Scientist: The target is polynucleotide kinase from Alphaproteobacteria, possibly a single domain of it: MGKTGNGARMRPVATNAMTEIPAIFCDIDGVVNKKFAIANYDRFGEPNGNMIRILETLGRDFTIVFITGRWAMGQDKVQRHIDALLPNIKKRVFCKPHDYAGTTAEFKLATIVALEKQGYKFYMGLDDHSAVIGLMHNHGMFVAQVISD

The starting design is a 69-residue minibinder: MPSRPSRRELRRRFREILREARELAEASARGDLRASAEAYVRFVDLIRRVKNPAVARLGWRIEYRAFRR

Co-folded model of the target and the binder:
């Protein structure tokens, strides 16, 4: 229980400046694994071994925040997939809620902004979809587009 | 034996999950993309912390039902 003697509050505020959570945003389909031509909520494509090795290295110093357009109903399956591929890194997994009014790219950006309010500092983002890259760049994020064949 | 969450504590945590699920649904209905994501992040955090599989499953079922109107 780590409370300070002054300024402690029940609601989150900017008082978390003592410790920031260094983070990297990462997509799943098309980055961690190959994607299907048509979205497939039941299965995952072949793992991208090179990307997994890069994420293992980055995960030594960063929390890797996976944000996917896959539906939140499949959260446990997506979590297990990522845990199996990257068991030894700090990670978060966010799937898209079924009733979210925006696009997948908008969901990803809004989730990053919400996490920034909780003290996450995003050093970069990794995604294969140009709409996501554009929104993250406009947000001021260092981004890398993943192009894998 | 290490203490485990009481029934009263589990009910309190589930009520918090319900509150965030309602905020997610309300923000989504009005198209407030930022408020939706904020509520959703809090909802996910609450489920992760509950450490009770039955309560976690109920939380996800509430989110899923938001599509059913």
């Amino acid at each position: 229980m780590g409370k300070t003697g002054n300024g402690a509050r029940m609601r989150p505020v900017a008082t978390n400046a003592m410790t920031e959570i260094p983070a990297i945003f990462c997509d799943i389909d098309g980055v961690v694994n190959k994607k299907f031509a048509i979205a497939n909520y039941d299965r995952f494509g072949e793992p991208n071994g090179n990307m997994i090795r890069i994420l293992e290295t980055l995960g030594r110093d960063f929390t890797i925040v996976f944000i996917t357009g896959r539906w939140a109903m499949g959260q446990d399956k997506v979590q297990r997939h990522i845990d199996a591929l990257l068991p030894n890194i700090k990670k978060r997994v966010f799937c898209k809620p079924h009733d979210y009014a925006g696009t997948t790219a908008e969901f990803k950006l809004a989730t990053i902004v919400a996490l920034e309010k909780q003290g996450y500092k995003f050093y970069m983002g990794l995604d294969d979809h140009s709409a996501v890259i554009g929104l993250m760049h406009n947000h001021g994020m260092f981004v890398a587009q993943v192009i894998s064949d | 034996m290490p203490s485990r969450p009481s029934r009263r504590e589990l009910r309190r945590r589930f009520r918090e999950i319900l509150r965030e699920a309602r905020e997610l649904a309300e923000a989504s209905a009005r198209g407030d993309l930022r408020a939706s994501a904020e509520a959703y992040v809090r909802f996910v955090d609450l489920i992760r912390r509950v450490k009770n599989p039955a309560v976690a499953r109920l939380g996800w079922r509430i989110e899923y039902r938001a599509f059913r109107r």

Where does it sit?

Colleague: The binder's second helix lies across the target's Arg92 to Cys95 strand and its helix spanning Glu106 to Gln118. All three binder helices reach the target's Pro97 to Gly102 loop. Structures and outcomes alike are computed predictions, with no assay behind them. Each trial makes swaps in the best binder so far, the template.

Scientist: The first trial puts isoleucine in place of Val41, phenylalanine in place of Arg48, and leucine in place of both Ala66 and Phe67. How does it fare?

Colleague: It is predicted to fare far worse, so the template stays. Originally, Val41 and Arg48 in helix 2 meet the target's Phe94 and Arg92 respectively, while in helix 3 Ala66 grazes the target's loop and Phe67 rests on it. The variant cannot be placed reliably, and no single swap can be blamed.

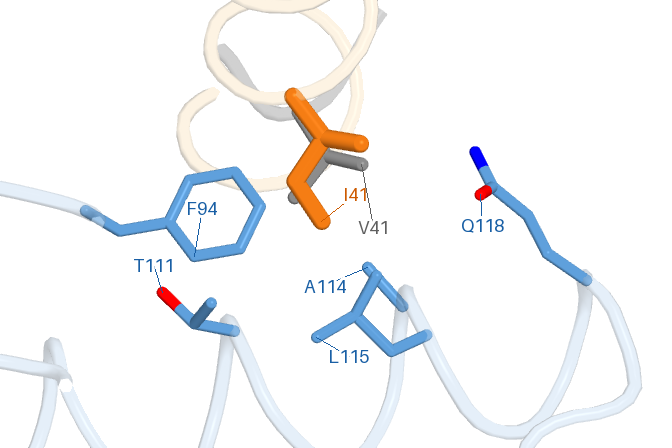
Isoleucine (orange) in place of Val41 (gray), with target residues including Phe94, Ala114 and Leu115 in blue. Each close-up shows one of several predicted models, with close polar atoms joined by dashes; the text goes by what most predictions agree on, which may be fewer bonds.

Scientist: Could glutamate in place of Arg48 weaken the interaction?

Colleague: Unlikely; it is predicted to strengthen it. Arginine holds a positive charge beside the target's Arg92, whereas glutamate forms a salt bridge with it. Turning repulsion into attraction probably explains the gain, and the binder's Asp45 also picks up a hydrogen bond to the target's Gln118. This becomes the template.

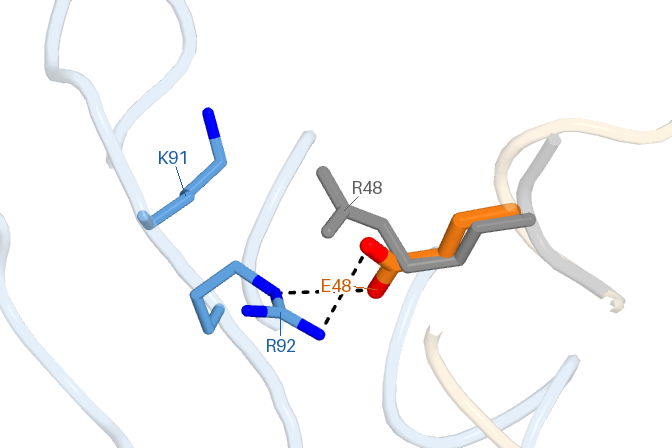
Glutamate in place of Arg48, with the target's Lys91 and Arg92.

Scientist: Quick check on leucine in place of Glu63: gain, loss, or wash?

Colleague: A predicted gain, and it is carried forward. In the template this helix 3 glutamate only brushes the target's His98, and leucine only brushes the target's Ala72. Such faint contacts do not explain the improvement.

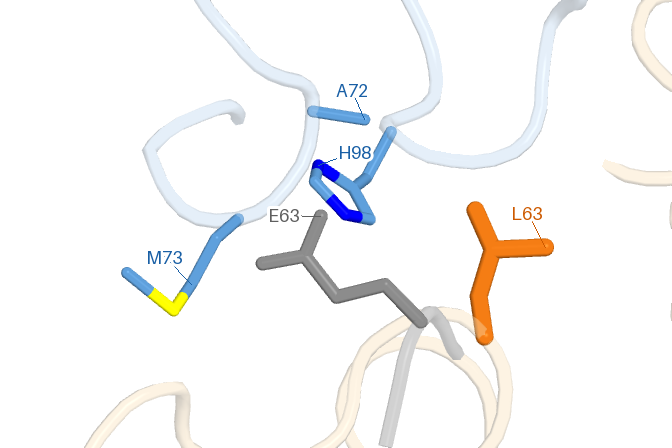
Leucine in place of Glu63, with the target's Ala72, Met73 and His98.

Scientist: Does binding get worse or better with serine in place of Tyr64?

Colleague: Most likely neither, by the prediction, so tyrosine stays. Its ring reaches from helix 3 to the target's Met73, which the short serine hardly meets. That packing seems dispensable.

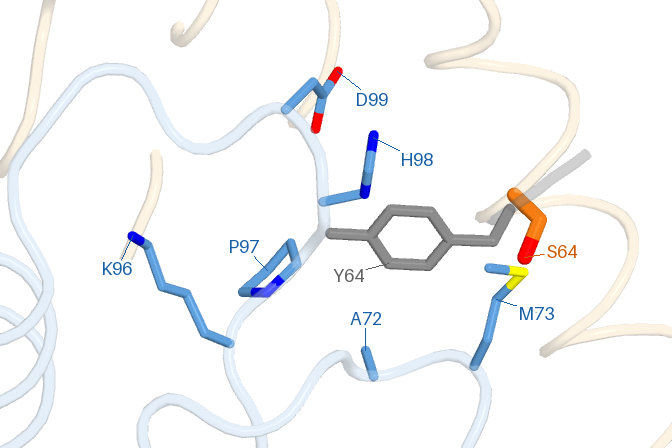
Serine in place of Tyr64, with target residues including Met73, Pro97 and His98.

Scientist: How does lysine in place of Arg65 compare with the template?

Colleague: It is predicted to fare about equally and is not kept. The swap preserves the positive charge on helix 3, and neither side chain has a lasting contact with the target.

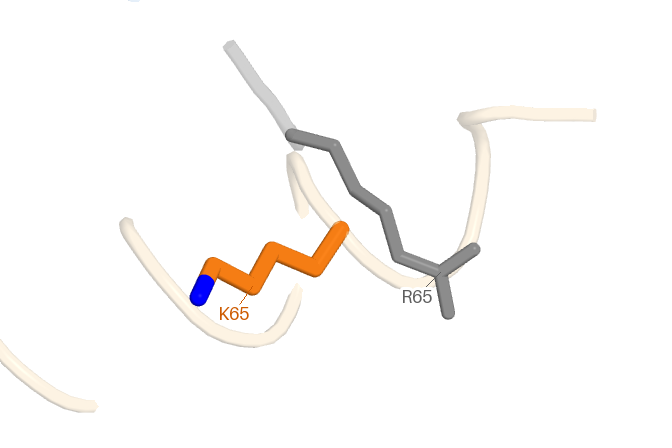
Lysine in place of Arg65, with no target residue near enough to show.

Scientist: Could glutamate in place of Asp45 weaken the interaction?

Colleague: Yes, it is predicted to, so aspartate stays. From helix 2, aspartate makes a salt bridge with the target's Arg92 and a hydrogen bond to its Gln118. Glutamate has the same charge but merely skims both. Its extra methylene group probably carries the carboxylate out of position.

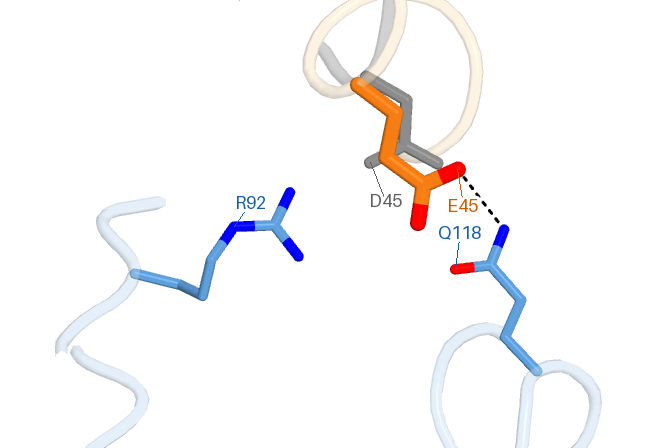
Glutamate in place of Asp45, with the target's Arg92 and Gln118.

Scientist: Histidine in place of Leu33: gain, loss, or wash?

Colleague: A predicted loss, so it is dropped. Leucine, early in helix 2, nestles against the target's Tyr100, Ala101, Gly102 and Glu106, and its backbone hydrogen bonds to that tyrosine. Histidine retains only the packing against the first two. A flat, polar ring apparently fits this loop less well than a branched, nonpolar chain.

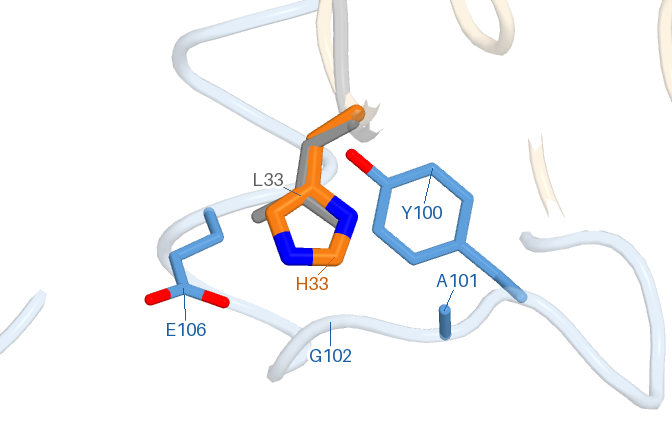
Histidine in place of Leu33, with the target's Tyr100, Ala101, Gly102 and Glu106.

Scientist: Is binding worse or better with serine in place of Glu48?

Colleague: Far worse, according to the prediction, and glutamate stays. The salt bridge to the target's Arg92 disappears, as does the hydrogen bond from the binder's Asp45 to the target's Gln118. This suggests that avoiding a positive charge here is not enough: the attraction itself matters.

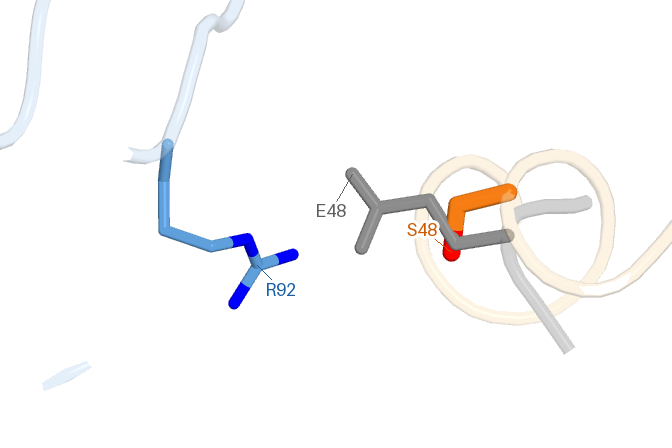
Serine in place of Glu48, with the target's Arg92.

Scientist: How does a trial fare with alanine in place of Arg13, leucine in place of Arg34, histidine in place of Val44 and serine in place of Ala56?

Colleague: It is predicted to fare better, and all four enter the template. In helix 2, Arg34 lies against the target's Ala110 and Val113, while leucine covers its Val113 and Ala114, a suitably nonpolar patch. Histidine keeps valine's contact with the target's Phe94. Binder positions 13 and 56, in helices 1 and 3, have no stable contact before or after. Elsewhere, the binder's Ser28 gains a hydrogen bond to the target's Ala101 backbone, and the binder's Val41 leaves the target's Ala114. No one swap can take the credit.

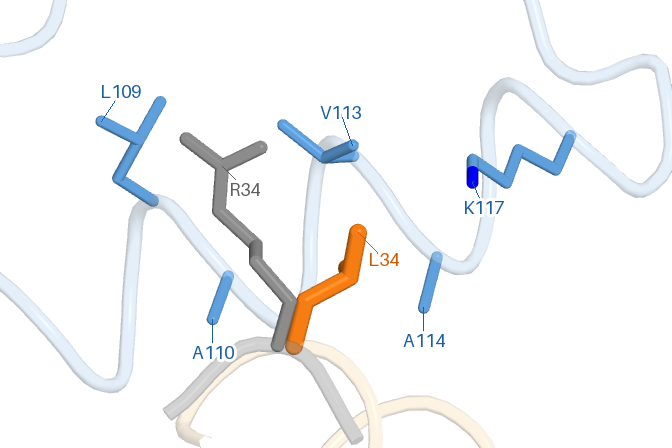
Leucine in place of Arg34, with target residues including Ala110, Val113 and Ala114.

Scientist: Could leucine in place of Ala37 weaken the interaction?

Colleague: Yes, and the predicted loss is large, so alanine stays. This small helix 2 residue sits against the target's Ala110. Leucine also reaches the target's Tyr100, Phe107 and Thr111, yet the binder's Ser28 and Leu33 lose their hydrogen bonds to the target's loop. The added bulk probably wedges the surfaces apart, so more contacts need not mean a better fit.

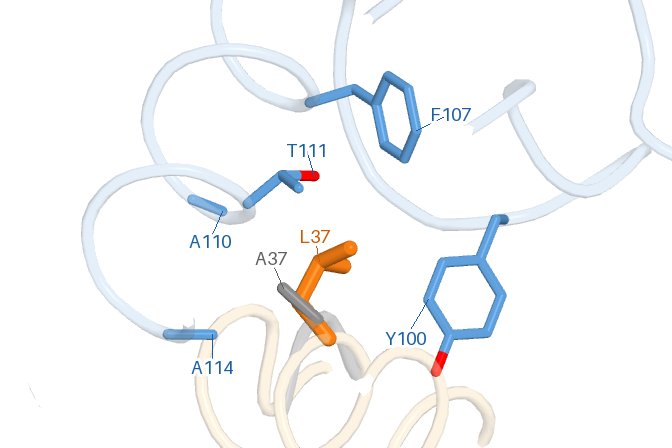
Leucine in place of Ala37, with target residues including Tyr100, Phe107, Ala110 and Thr111.

Scientist: Quick check on alanine in place of Glu23: gain, loss, or wash?

Colleague: A predicted wash, leaving the template unchanged. Neither residue engages the target consistently from this spot on helix 1.

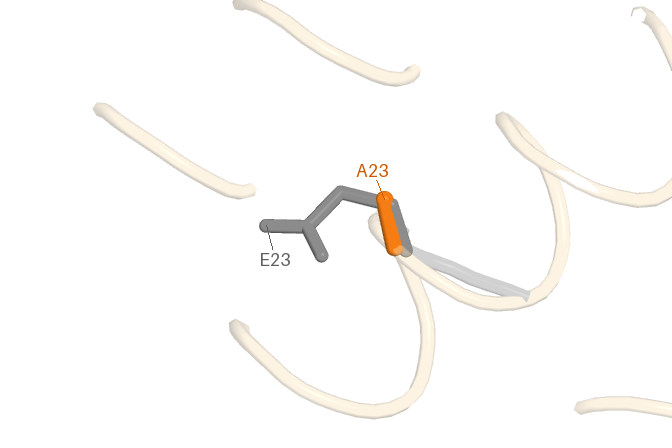
Alanine in place of Glu23, with no target residue within drawing range.

Scientist: Does binding get worse or better with glutamate in place of Leu33, glutamine in place of Glu38, and arginine in place of both Tyr40 and Tyr64?

Colleague: Far worse, the prediction says, and none is kept. In the template, Leu33 hugs the target's loop, Glu38 pairs with the target's Lys117, and Tyr64 touches the target's Met73. The binder's Tyr40 lies among the target's Phe94, Cys95, Pro97 and Phe107, hydrogen bonding to the cysteine's backbone. Putting charges into largely nonpolar contacts while removing a salt bridge could be costly, but the variant has no trustworthy placement and the effects cannot be separated.

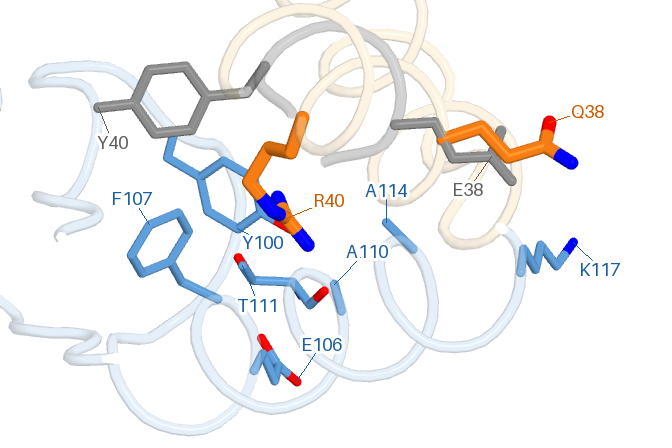
Arginine in place of Tyr40 and glutamine in place of Glu38, laid onto the template's pose, with target residues including Phe107, Ala114 and Lys117.

Scientist: How does arginine in place of Leu58 fare?

Colleague: About equally in the prediction, so leucine stays. The swap adds a charge to helix 3, but neither side chain settles against the target.

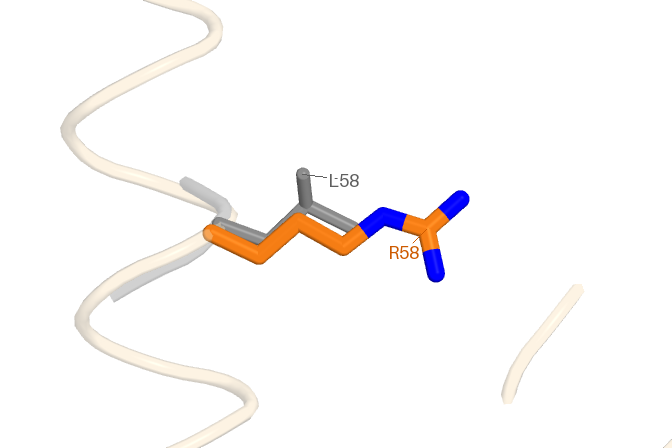
Arginine in place of Leu58, with no target residue close enough to appear.

Scientist: Could serine in place of Leu24 weaken the interaction?

Colleague: Unlikely; it is expected to strengthen it, and it joins the template. This helix 1 leucine only grazes the target's Pro97, and serine has no regular partner. Elsewhere, the binder's Trp60, Phe67 and Arg68 gain packing against the target's Ala72, Tyr100 and His98 respectively. The binder's Ser28 and Phe67 let go of the target's Asp99, and the binder's Leu33 loses its backbone hydrogen bond. The benefit may therefore be indirect, through a shift in how helix 3 sits.

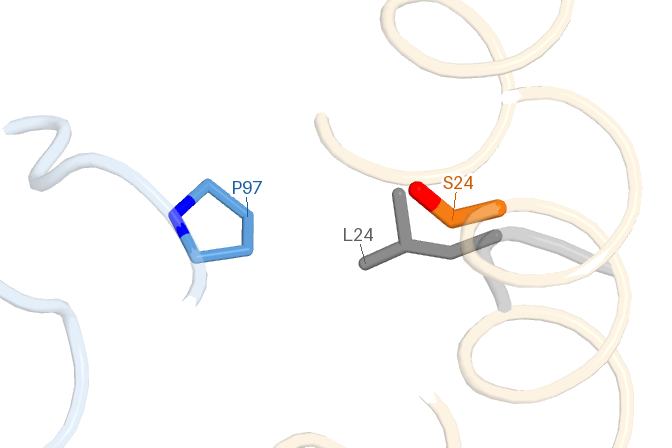
Serine in place of Leu24, with the target's Pro97.

Scientist: Valine in place of Phe43: gain, loss, or wash?

Colleague: A computed wash, so it is not adopted. Neither residue holds a contact with the target from this helix 2 position. The binder's Ser56 and Trp60 gain hydrogen bonds to the target's Asp76, while the binder's Val41 and Trp60 lose some packing, changes that may cancel.

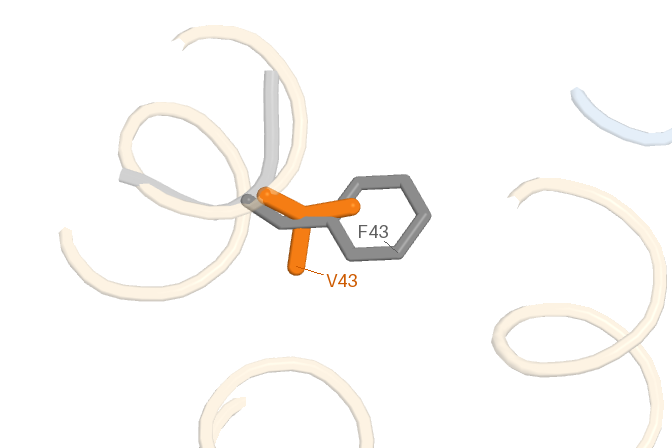
Valine in place of Phe43, with no target residue near enough to draw.

Scientist: Is binding worse or better with leucine in place of Ile62?

Colleague: Neither, as predicted here, and isoleucine stays. These similar nonpolar residues make no persistent target contact from helix 3.

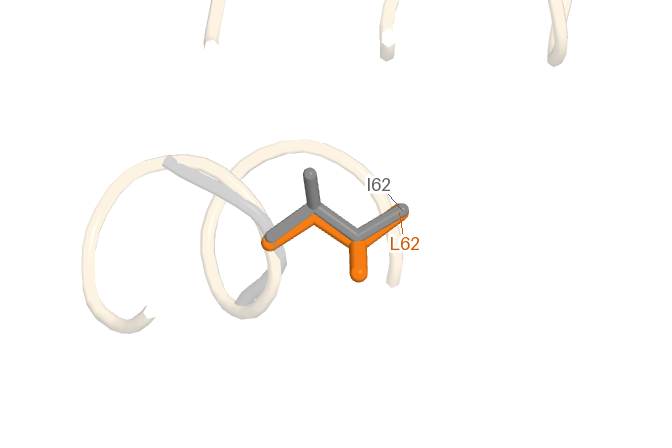
Leucine in place of Ile62, with no target residue in range.

Scientist: How does methionine in place of Phe14 fare?

Colleague: It is predicted to fare about equally, so the template stands. Both are hydrophobic, and this helix 1 position has no lasting contact with the target.

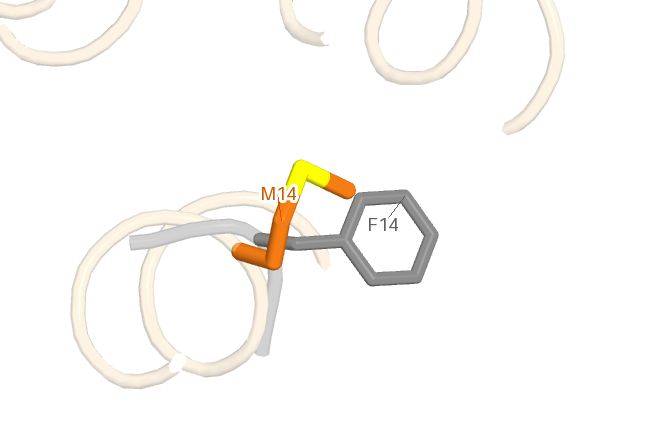
Methionine in place of Phe14, with no target residue close enough to show.

Scientist: Which design is best overall?

Colleague: The one carrying Ala13, Ser24, Leu34, His44, Glu48, Ser56 and Leu63. It is predicted to be far better than the start, with a confidently modelled interface: MPSRPSRRELRRAFREILREARESAEASARGDLLASAEAYVRFHDLIERVKNPAVSRLGWRILYRAFRR

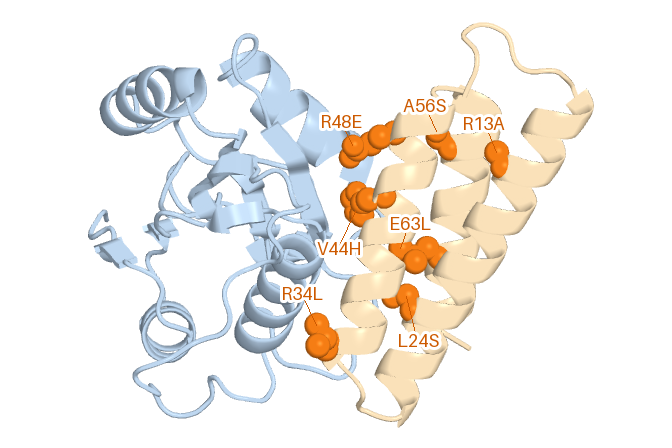
The whole final complex, with the target pale blue, the binder pale orange and side chains that differ from the start as orange spheres.

Scientist: What does this target want from a binder?

Colleague: The predictions favor an interface carried by helix 2. The clearest preferences are glutamate at binder position 48 and the shorter aspartate at 45, both facing the target's Arg92, along with leucine at 33 against the loop and a small alanine at 37.

The best design also sets Tyr40, Val41 and His44 on the nonpolar surface around the target's Phe94 and Phe107, Leu34 on the target's helix, and Glu38 opposite the target's Lys117, though none of these is tested alone. The binder's Trp60, Phe67 and Arg68 add contacts from helix 3, and serine at 24 and leucine at 63 are favored despite little direct contact.

The predictions argue against a positive or short neutral residue at 48, a longer acid at 45, a polar ring at 33, and extra bulk at 37.